# Designing a minibinder for an ABC transporter ATP-binding protein

The target is an ABC transporter ATP-binding protein from Atopobiaceae.

Target sequence: MISVSAHGLCKSYKIGVRRNRRTVPVLRDIDMEIGQGEFVSIIGPSGSGKSTLLYCLSGLTKADSGDIKIAGNNLASLNKEALSRLRRRHVGFIFQSFCLIPSLNIFDNVSIQAQLSGIHPTHQYVEETLKHVGLSGRGSERVASLSGGEQQRVAIARALVADPDIIFADEPTGSLDAKSGSTILGLLSEYCSATSRTLLLVTHDLTAAALSDRAILIKDGRINAEKTHPTAKALFELMGEY

Starting binder: MKEELKKEYKKDKKRYTELEKELAKFLENPDDDGDDSDEYSIVYSEWLQLKVQMEFIKELIEELQ

Modelled complex:
Amino acid sequence: MISVSAHGLCKSYKIGVRRNRRTVPVLRDIDMEIGQGEFVSIIGPSGSGKSTLLYCLSGLTKADSGDIKIAGNNLASLNKEALSRLRRRHVGFIFQSFCLIPSLNIFDNVSIQAQLSGIHPTHQYVEETLKHVGLSGRGSERVASLSGGEQQRVAIARALVADPDIIFADEPTGSLDAKSGSTILGLLSEYCSATSRTLLLVTHDLTAAALSDRAILIKDGRINAEKTHPTAKALFELMGEY
Amino acid sequence: MKEELKKEYKKDKKRYTELEKELAKFLENPDDDGDDSDEYSIVYSEWLQLKVQMEFIKELIEELQ
């Protein structure tokens, strides 16, 4: 079963004003598929299109052209409300910058998106999710006082609480020190493996990418290569070739 | 809660606009290394992250209506 697919995916951004506006091509004819329960990583140099690809595949950003399917649903056939509903049902997203609401406590940050979406997790289920990410009993704390690693644990719990089929993570350890980052990757990898969930990880950290079942190299908006069951050494050598 | 989300959105929008102006300056000289520099890549990455964060917050605001 295919969890996420793209065929002929192209994306550009327009940057600048008036007569100096430039079209900056980012994704150039991407074809890829991700199997149900598969952990896939996307690697590549800065500016290669990694994050834009993730945003297009997750439905957070509209592609210029191409066919994208999430859980068998073609994104192009959905209006804004239907796309939002698809994401709420199937997609968990983990941002590098956490995207937490500073005025809300941990419990509310974790549960608000699901509650507003009509997915009403029980208090017990939210607490179990917090326990899973190492924040047991801390639901009443303010997120503004948390370390970066703790904030990312909240963001992970938020992504998980709606029980998504597919998790997209955009550089989830990019703002963290090495120890905190390793712990966060362990939580994500263990959760997705234990629950047979699909995980797509964008990272520049080749040790992180080596945890995946498959790594895809993107350069200049194109898929250049992939490695099955990668090691950090193999990925480092691959990056040197491209 | 809604007003707090609107304040976060406005903060992100201000920073997003600043970064877009910086990117435009880098792109004015396409034949040098400006658009491939480490500084360009850092600005582009933050700009893109803010773009997506703003859409996330906007959807939460719309759901509160």

Every structure here is computed rather than measured, so each effect on binding is a prediction.

1. What does E63->A do at the end of the binder's second helix? It is predicted to improve binding and becomes the running best. Alanine gives up a salt bridge with target R88 but still touches target L116, which binder L60 now also reaches. Closer nonpolar packing may be worth more here than the charge pair.

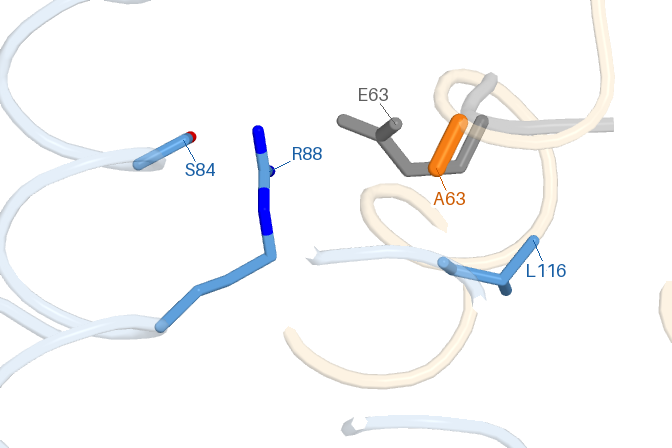
E63->A beside target S84, R88 and L116, with the old side chain gray, the new one orange and target residues blue. Only one of the repeated predictions is pictured each time, with dashes for its possible hydrogen bonds; the text follows the consensus of the predictions, so the two can differ.

2. How does L60->Q fare one turn earlier? This variant is predicted to bind more weakly and is dropped. Leucine packs against target Q113 and L116, while glutamine keeps only L116. A polar amide probably suits this largely hydrophobic patch less well.

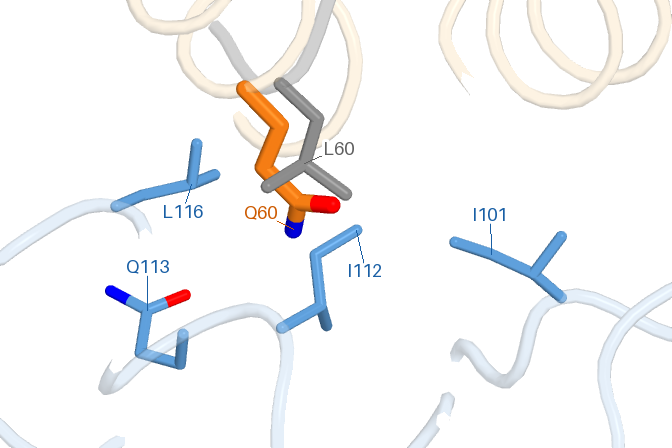
L60->Q with target I101, I112, Q113 and L116.

3. What comes of Y44->F, also in the second helix? The change is predicted to improve binding and is carried forward. Tyrosine only grazes target Y13, V26 and T52, whereas phenylalanine rests against target Y13 and I15. Removing the hydroxyl seems to let the ring settle onto these nonpolar strand residues.

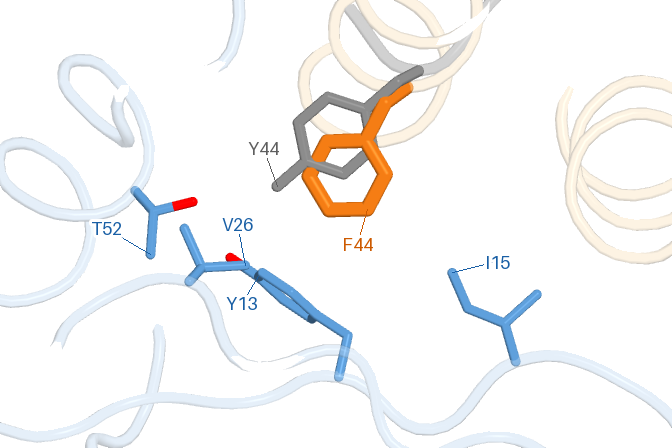
Y44->F with target Y13, I15, V26 and T52.

4. What happens with the charge reversal E59->R? It is predicted to impair binding, so glutamate stays. The salt bridge with target R87 gives way to an arginine lying against another arginine, and repulsion between them is the likely cost.

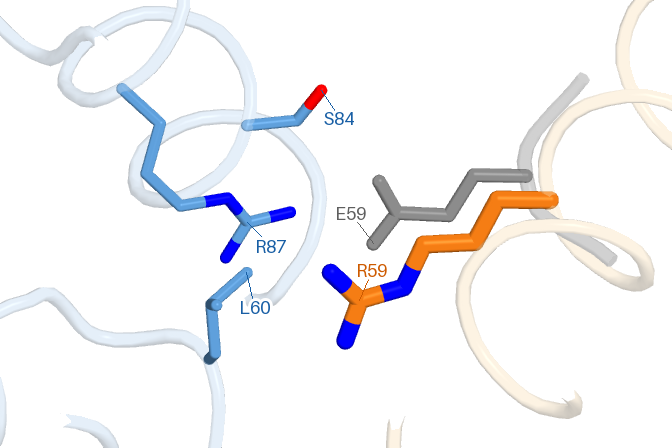
E59->R with target L60, S84 and R87.

5. How does the first helix take L23->F? The variant is predicted to bind much more weakly and is discarded. Both side chains touch target I15, though binder L27 loses target V24. The ring may disturb the helix's fit, but the contacts do little to explain so large an effect.

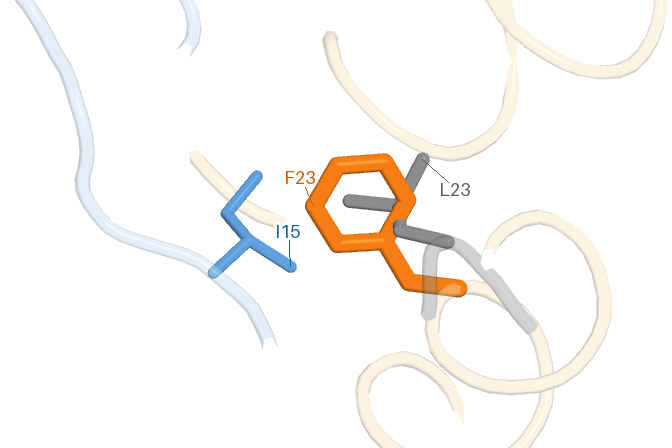
L23->F next to target I15.

6. What about L48->T/E59->D? The pair is predicted to bind more tightly and becomes the running best. Threonine keeps target Y13 but releases target Y55. Aspartate holds the salt bridge with target R87 and adds a hydrogen bond to target S84, while binder Q53 gains target F95. The shorter acid looks well placed, although the two changes cannot be credited separately.

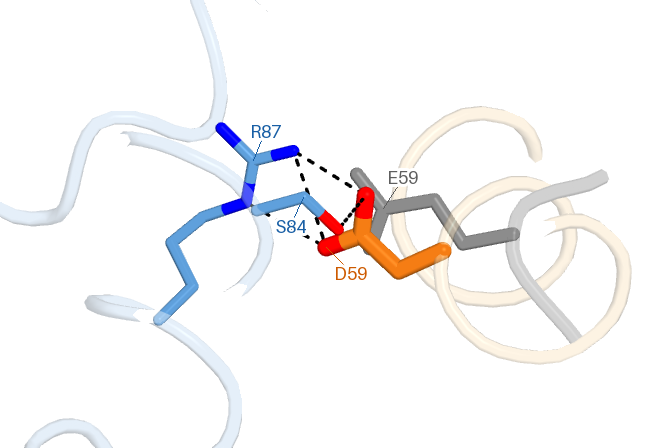
E59->D with target S84 and R87.

7. What does V52->I do midway along the second helix? It is predicted to impair binding, and valine stays. Isoleucine retains target Y55, L60 and F95 and even reaches F93. However, binder F44 loses target V26 and binder L60 loses target Q113, suggesting that the extra bulk nudges the helix out of place.

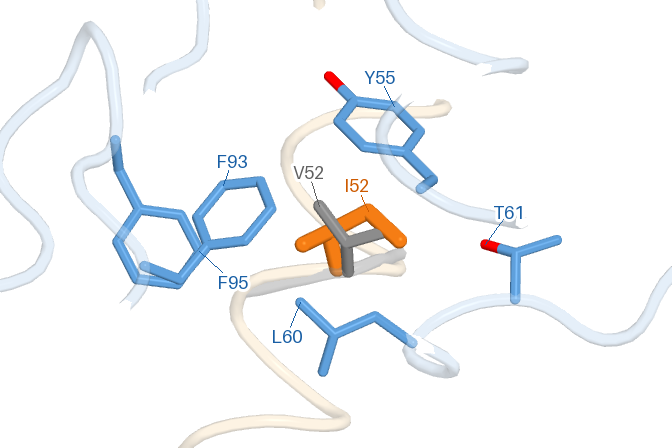
V52->I among target Y55, L60, T61, F93 and F95.

8. Where does E4->A/V52->I/E55->I/D59->Y lead? This variant is predicted to bind much more weakly and is set aside. Binder position 4 loses its hydrogen bond to target S103. Positions 55 and 59 both lose salt bridges with target R87, and the tyrosine lies against target R88 with no bond to S84. These polar losses plausibly add to the cost already seen for isoleucine at 52.

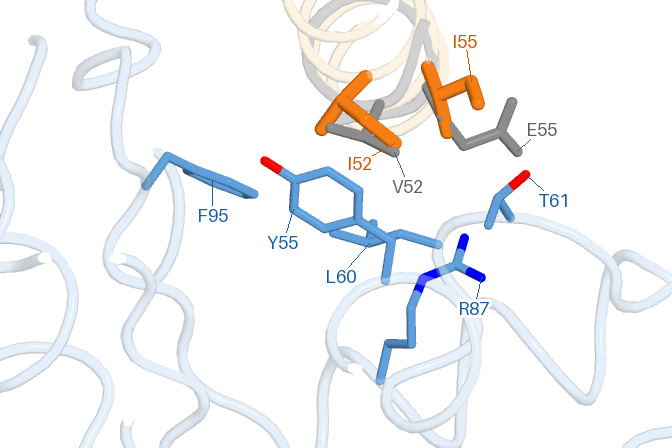
V52->I and E55->I with target Y55, L60, T61, R87 and F95.

9. How does M1->L/K58->Q compare? Predicted binding is about the same, so the running best stands. At the binder's N-terminus, leucine covers target L104 and I112 as methionine does. Glutamine removes a positive charge near target K80, and binder E62 forms a salt bridge with that lysine, without any clear net benefit.

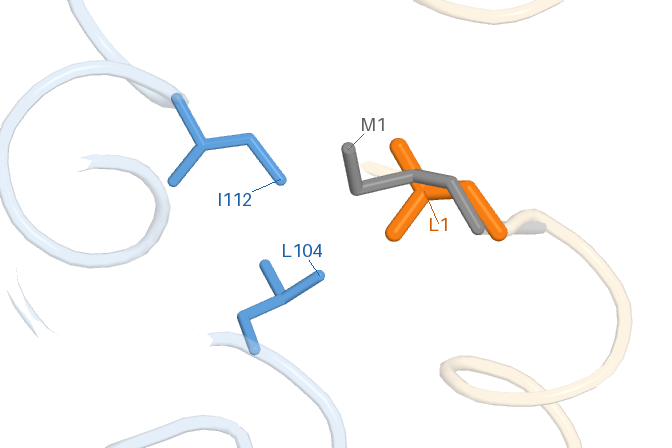
M1->L with target L104 and I112.

10. What is the effect of A24->V in the first helix? Binding is predicted to be essentially unchanged, and alanine stays. Valine turns a glancing touch on target I15 into real packing, but this may add little where other binder residues already cover I15.

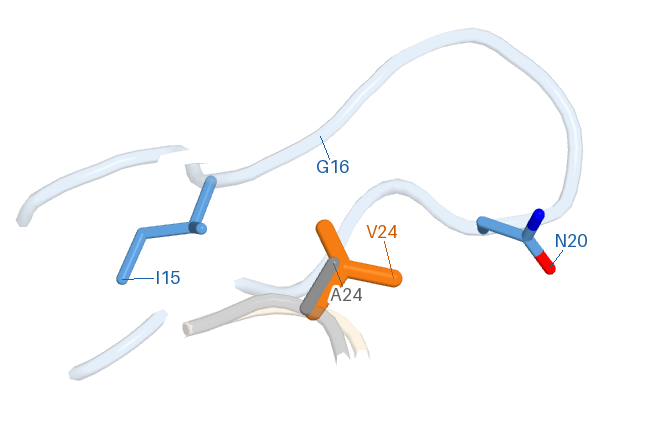
A24->V with target I15, G16 and N20.

11. What follows from M1->L/F56->E? The pair is predicted to impair binding and is dropped. Leucine keeps target L104 and swaps I112 for I101. Glutamate forms a salt bridge with target R87 but abandons the ring's packing on target F95, C99 and R158. Since M1->L appeared earlier in a neutral variant, the lost ring is the likelier cause.

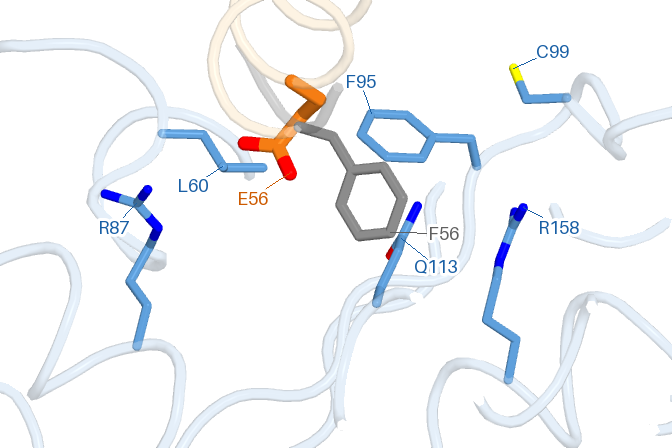
F56->E with target L60, R87, F95, C99, Q113 and R158.

12. What does Q49->S do in the second helix? It leaves predicted binding about level and is not kept. Glutamine only brushes target Y55, Q96, S97 and D170, and serine brushes just Y55, so there is apparently little to lose at this stage.

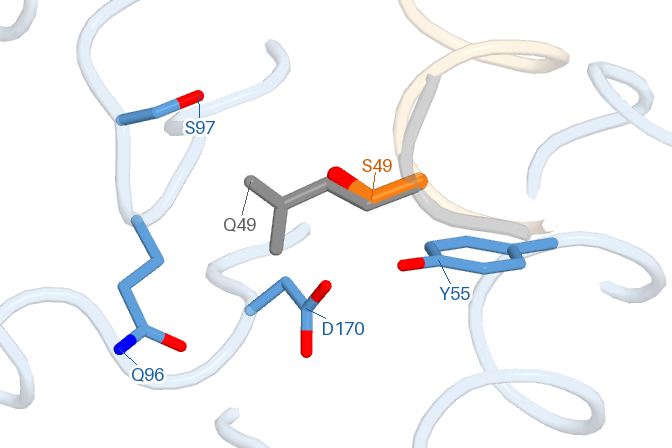
Q49->S with target Y55, Q96, S97 and D170.

13. How about D32->Y, in the loop between the helices? The variant is predicted to bind about as well, and the running best is retained. Neither side chain makes lasting contact with the target, which fits the lack of effect.

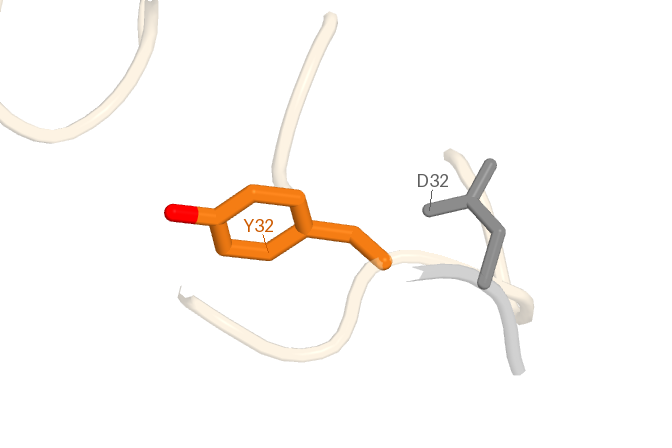
D32->Y, with no target residue near enough to be drawn.

14. What results from S41->K/S45->Y/V52->A/E55->Q along the second helix? This variant is predicted to bind more tightly and becomes the running best. Where serine had no steady partner, binder Y45 packs on target S51, Q96 and D170 and hydrogen-bonds to the last two. Binder K41 settles against target S46, and binder Q49 bonds to the backbone of target Q96. Alanine keeps target Y55 and L60 but loses F95, while glutamine at 55 touches target R87 without the former salt bridge. The tyrosine is an appealing explanation, but no variant isolates it.

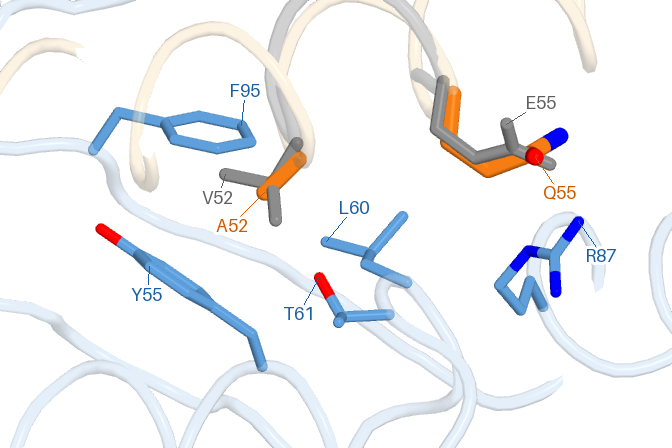
V52->A and E55->Q with target Y55, L60, T61, R87 and F95.

15. How does E20->Q/L27->N/L60->I/A63->N turn out? It is predicted to bind more weakly and is discarded. The asparagines at 27 and 63 gain hydrogen bonds to the target's R22 and R88, respectively. But binder position 20 loses its bond to the backbone of target G16, position 27 leaves target I15, and position 60 leaves target Q113. Together, those losses seem to outweigh the new bonds.

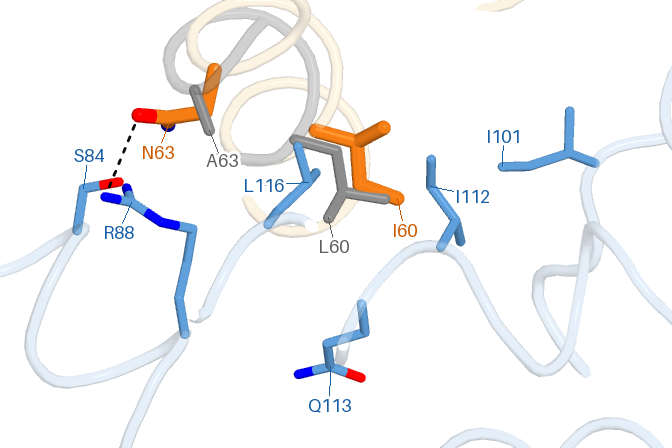
L60->I and A63->N with target S84, R88, I101, I112, Q113 and L116.

16. What does E4->K do near the start of the first helix? Predicted binding hardly shifts, and glutamate stays. Lysine still lies against target S103 but makes no hydrogen bond to it, so that bond appears dispensable.

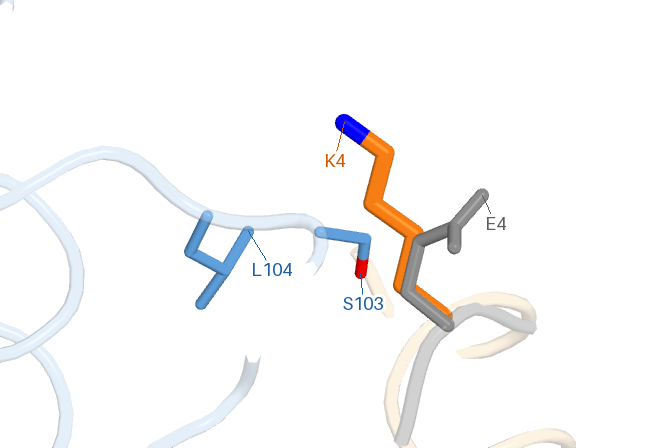
E4->K with target S103 and L104.

17. What comes of E4->K/D35->R/Q49->S/Q53->I? Binding is predicted to be much the same, so the changes are not adopted. Lysine behaves as before, and the loop arginine reaches target V24. Serine trades hydrogen bonds with target Q96 and S97 for one with target Y55. Isoleucine keeps packing on target F95 and C99 but cannot bond to S97. The gains and losses may cancel.

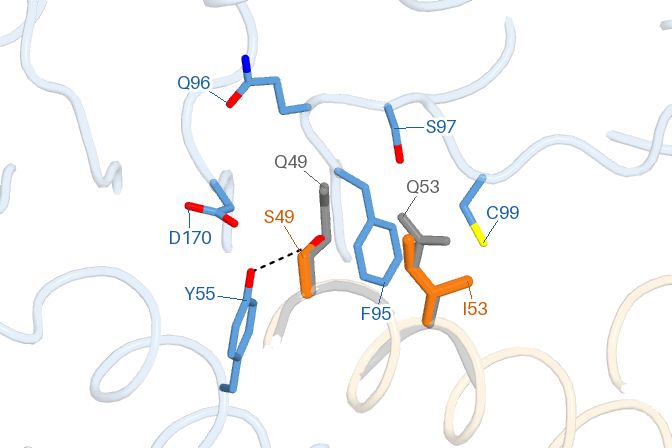
Q53->I and Q49->S with target Y55, F95, Q96, S97, C99 and D170.

18. How does E20->W/T48->F/A52->F/D59->Q fare? It is predicted to bind much more weakly and is dropped. The modeled placement is too uncertain to read new contacts from. The changes remove the side chain bonded to target G16 and the acid paired with target R87, and put large rings where small residues met target Y13, Y55 and L60. Crowding is plausible, but the cause is unresolved.

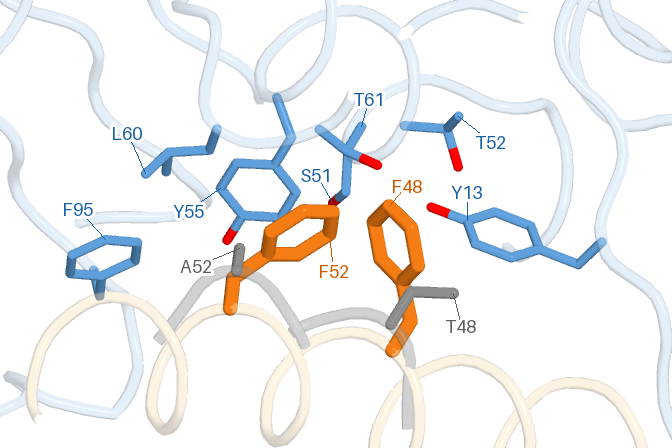
A52->F and T48->F with target Y13, S51, T52, Y55, L60, T61 and F95.

The best design overall is variant 14, which carries S41->K/Y44->F/S45->Y/L48->T/V52->A/E55->Q/E59->D/E63->A. It is predicted to bind much more tightly than the starting binder, and its interface is modeled with confidence.

Final binder: MKEELKKEYKKDKKRYTELEKELAKFLENPDDDGDDSDEYKIVFYEWTQLKAQMQFIKDLIEALQ

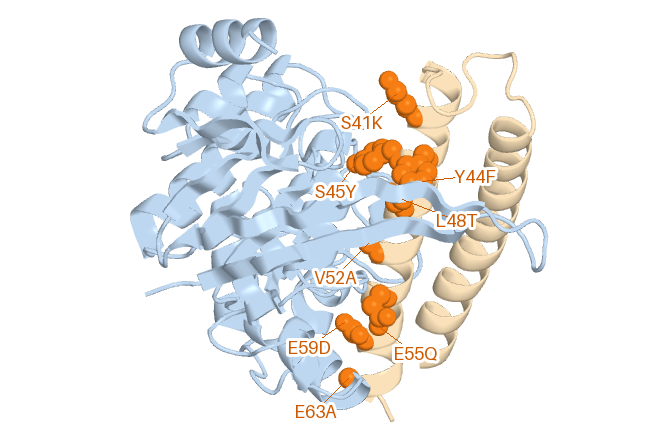
The final complex, with the target pale blue, the binder pale orange and side chains that differ from the start as orange spheres.

The predictions favor a binder whose second helix carries most of the interface. Around target Y13 and I15, they favor phenylalanine at binder position 44, alongside W47 and the leucines at 23 and 27. Further along, they favor a ring at 56 against target F95 and C99, leucine at 60 against target Q113 and L116, and alanine at 63.

The preferred polar contacts are an acid at binder position 59 facing target R87 and S84, and tyrosine at 45 reaching target Q96 and D170. Small residues appear to suit 48 and 52. The support for Y45, T48, A52 and aspartate over glutamate at 59 comes only from combined changes.

The predictions argue against a positive charge at binder position 59, phenylalanine at 23, extra bulk at 52, glutamine at 60 and, probably, an acid at 56. Positions 1, 4, 24, 32, 49 and 58 look more tolerant of the changes tried.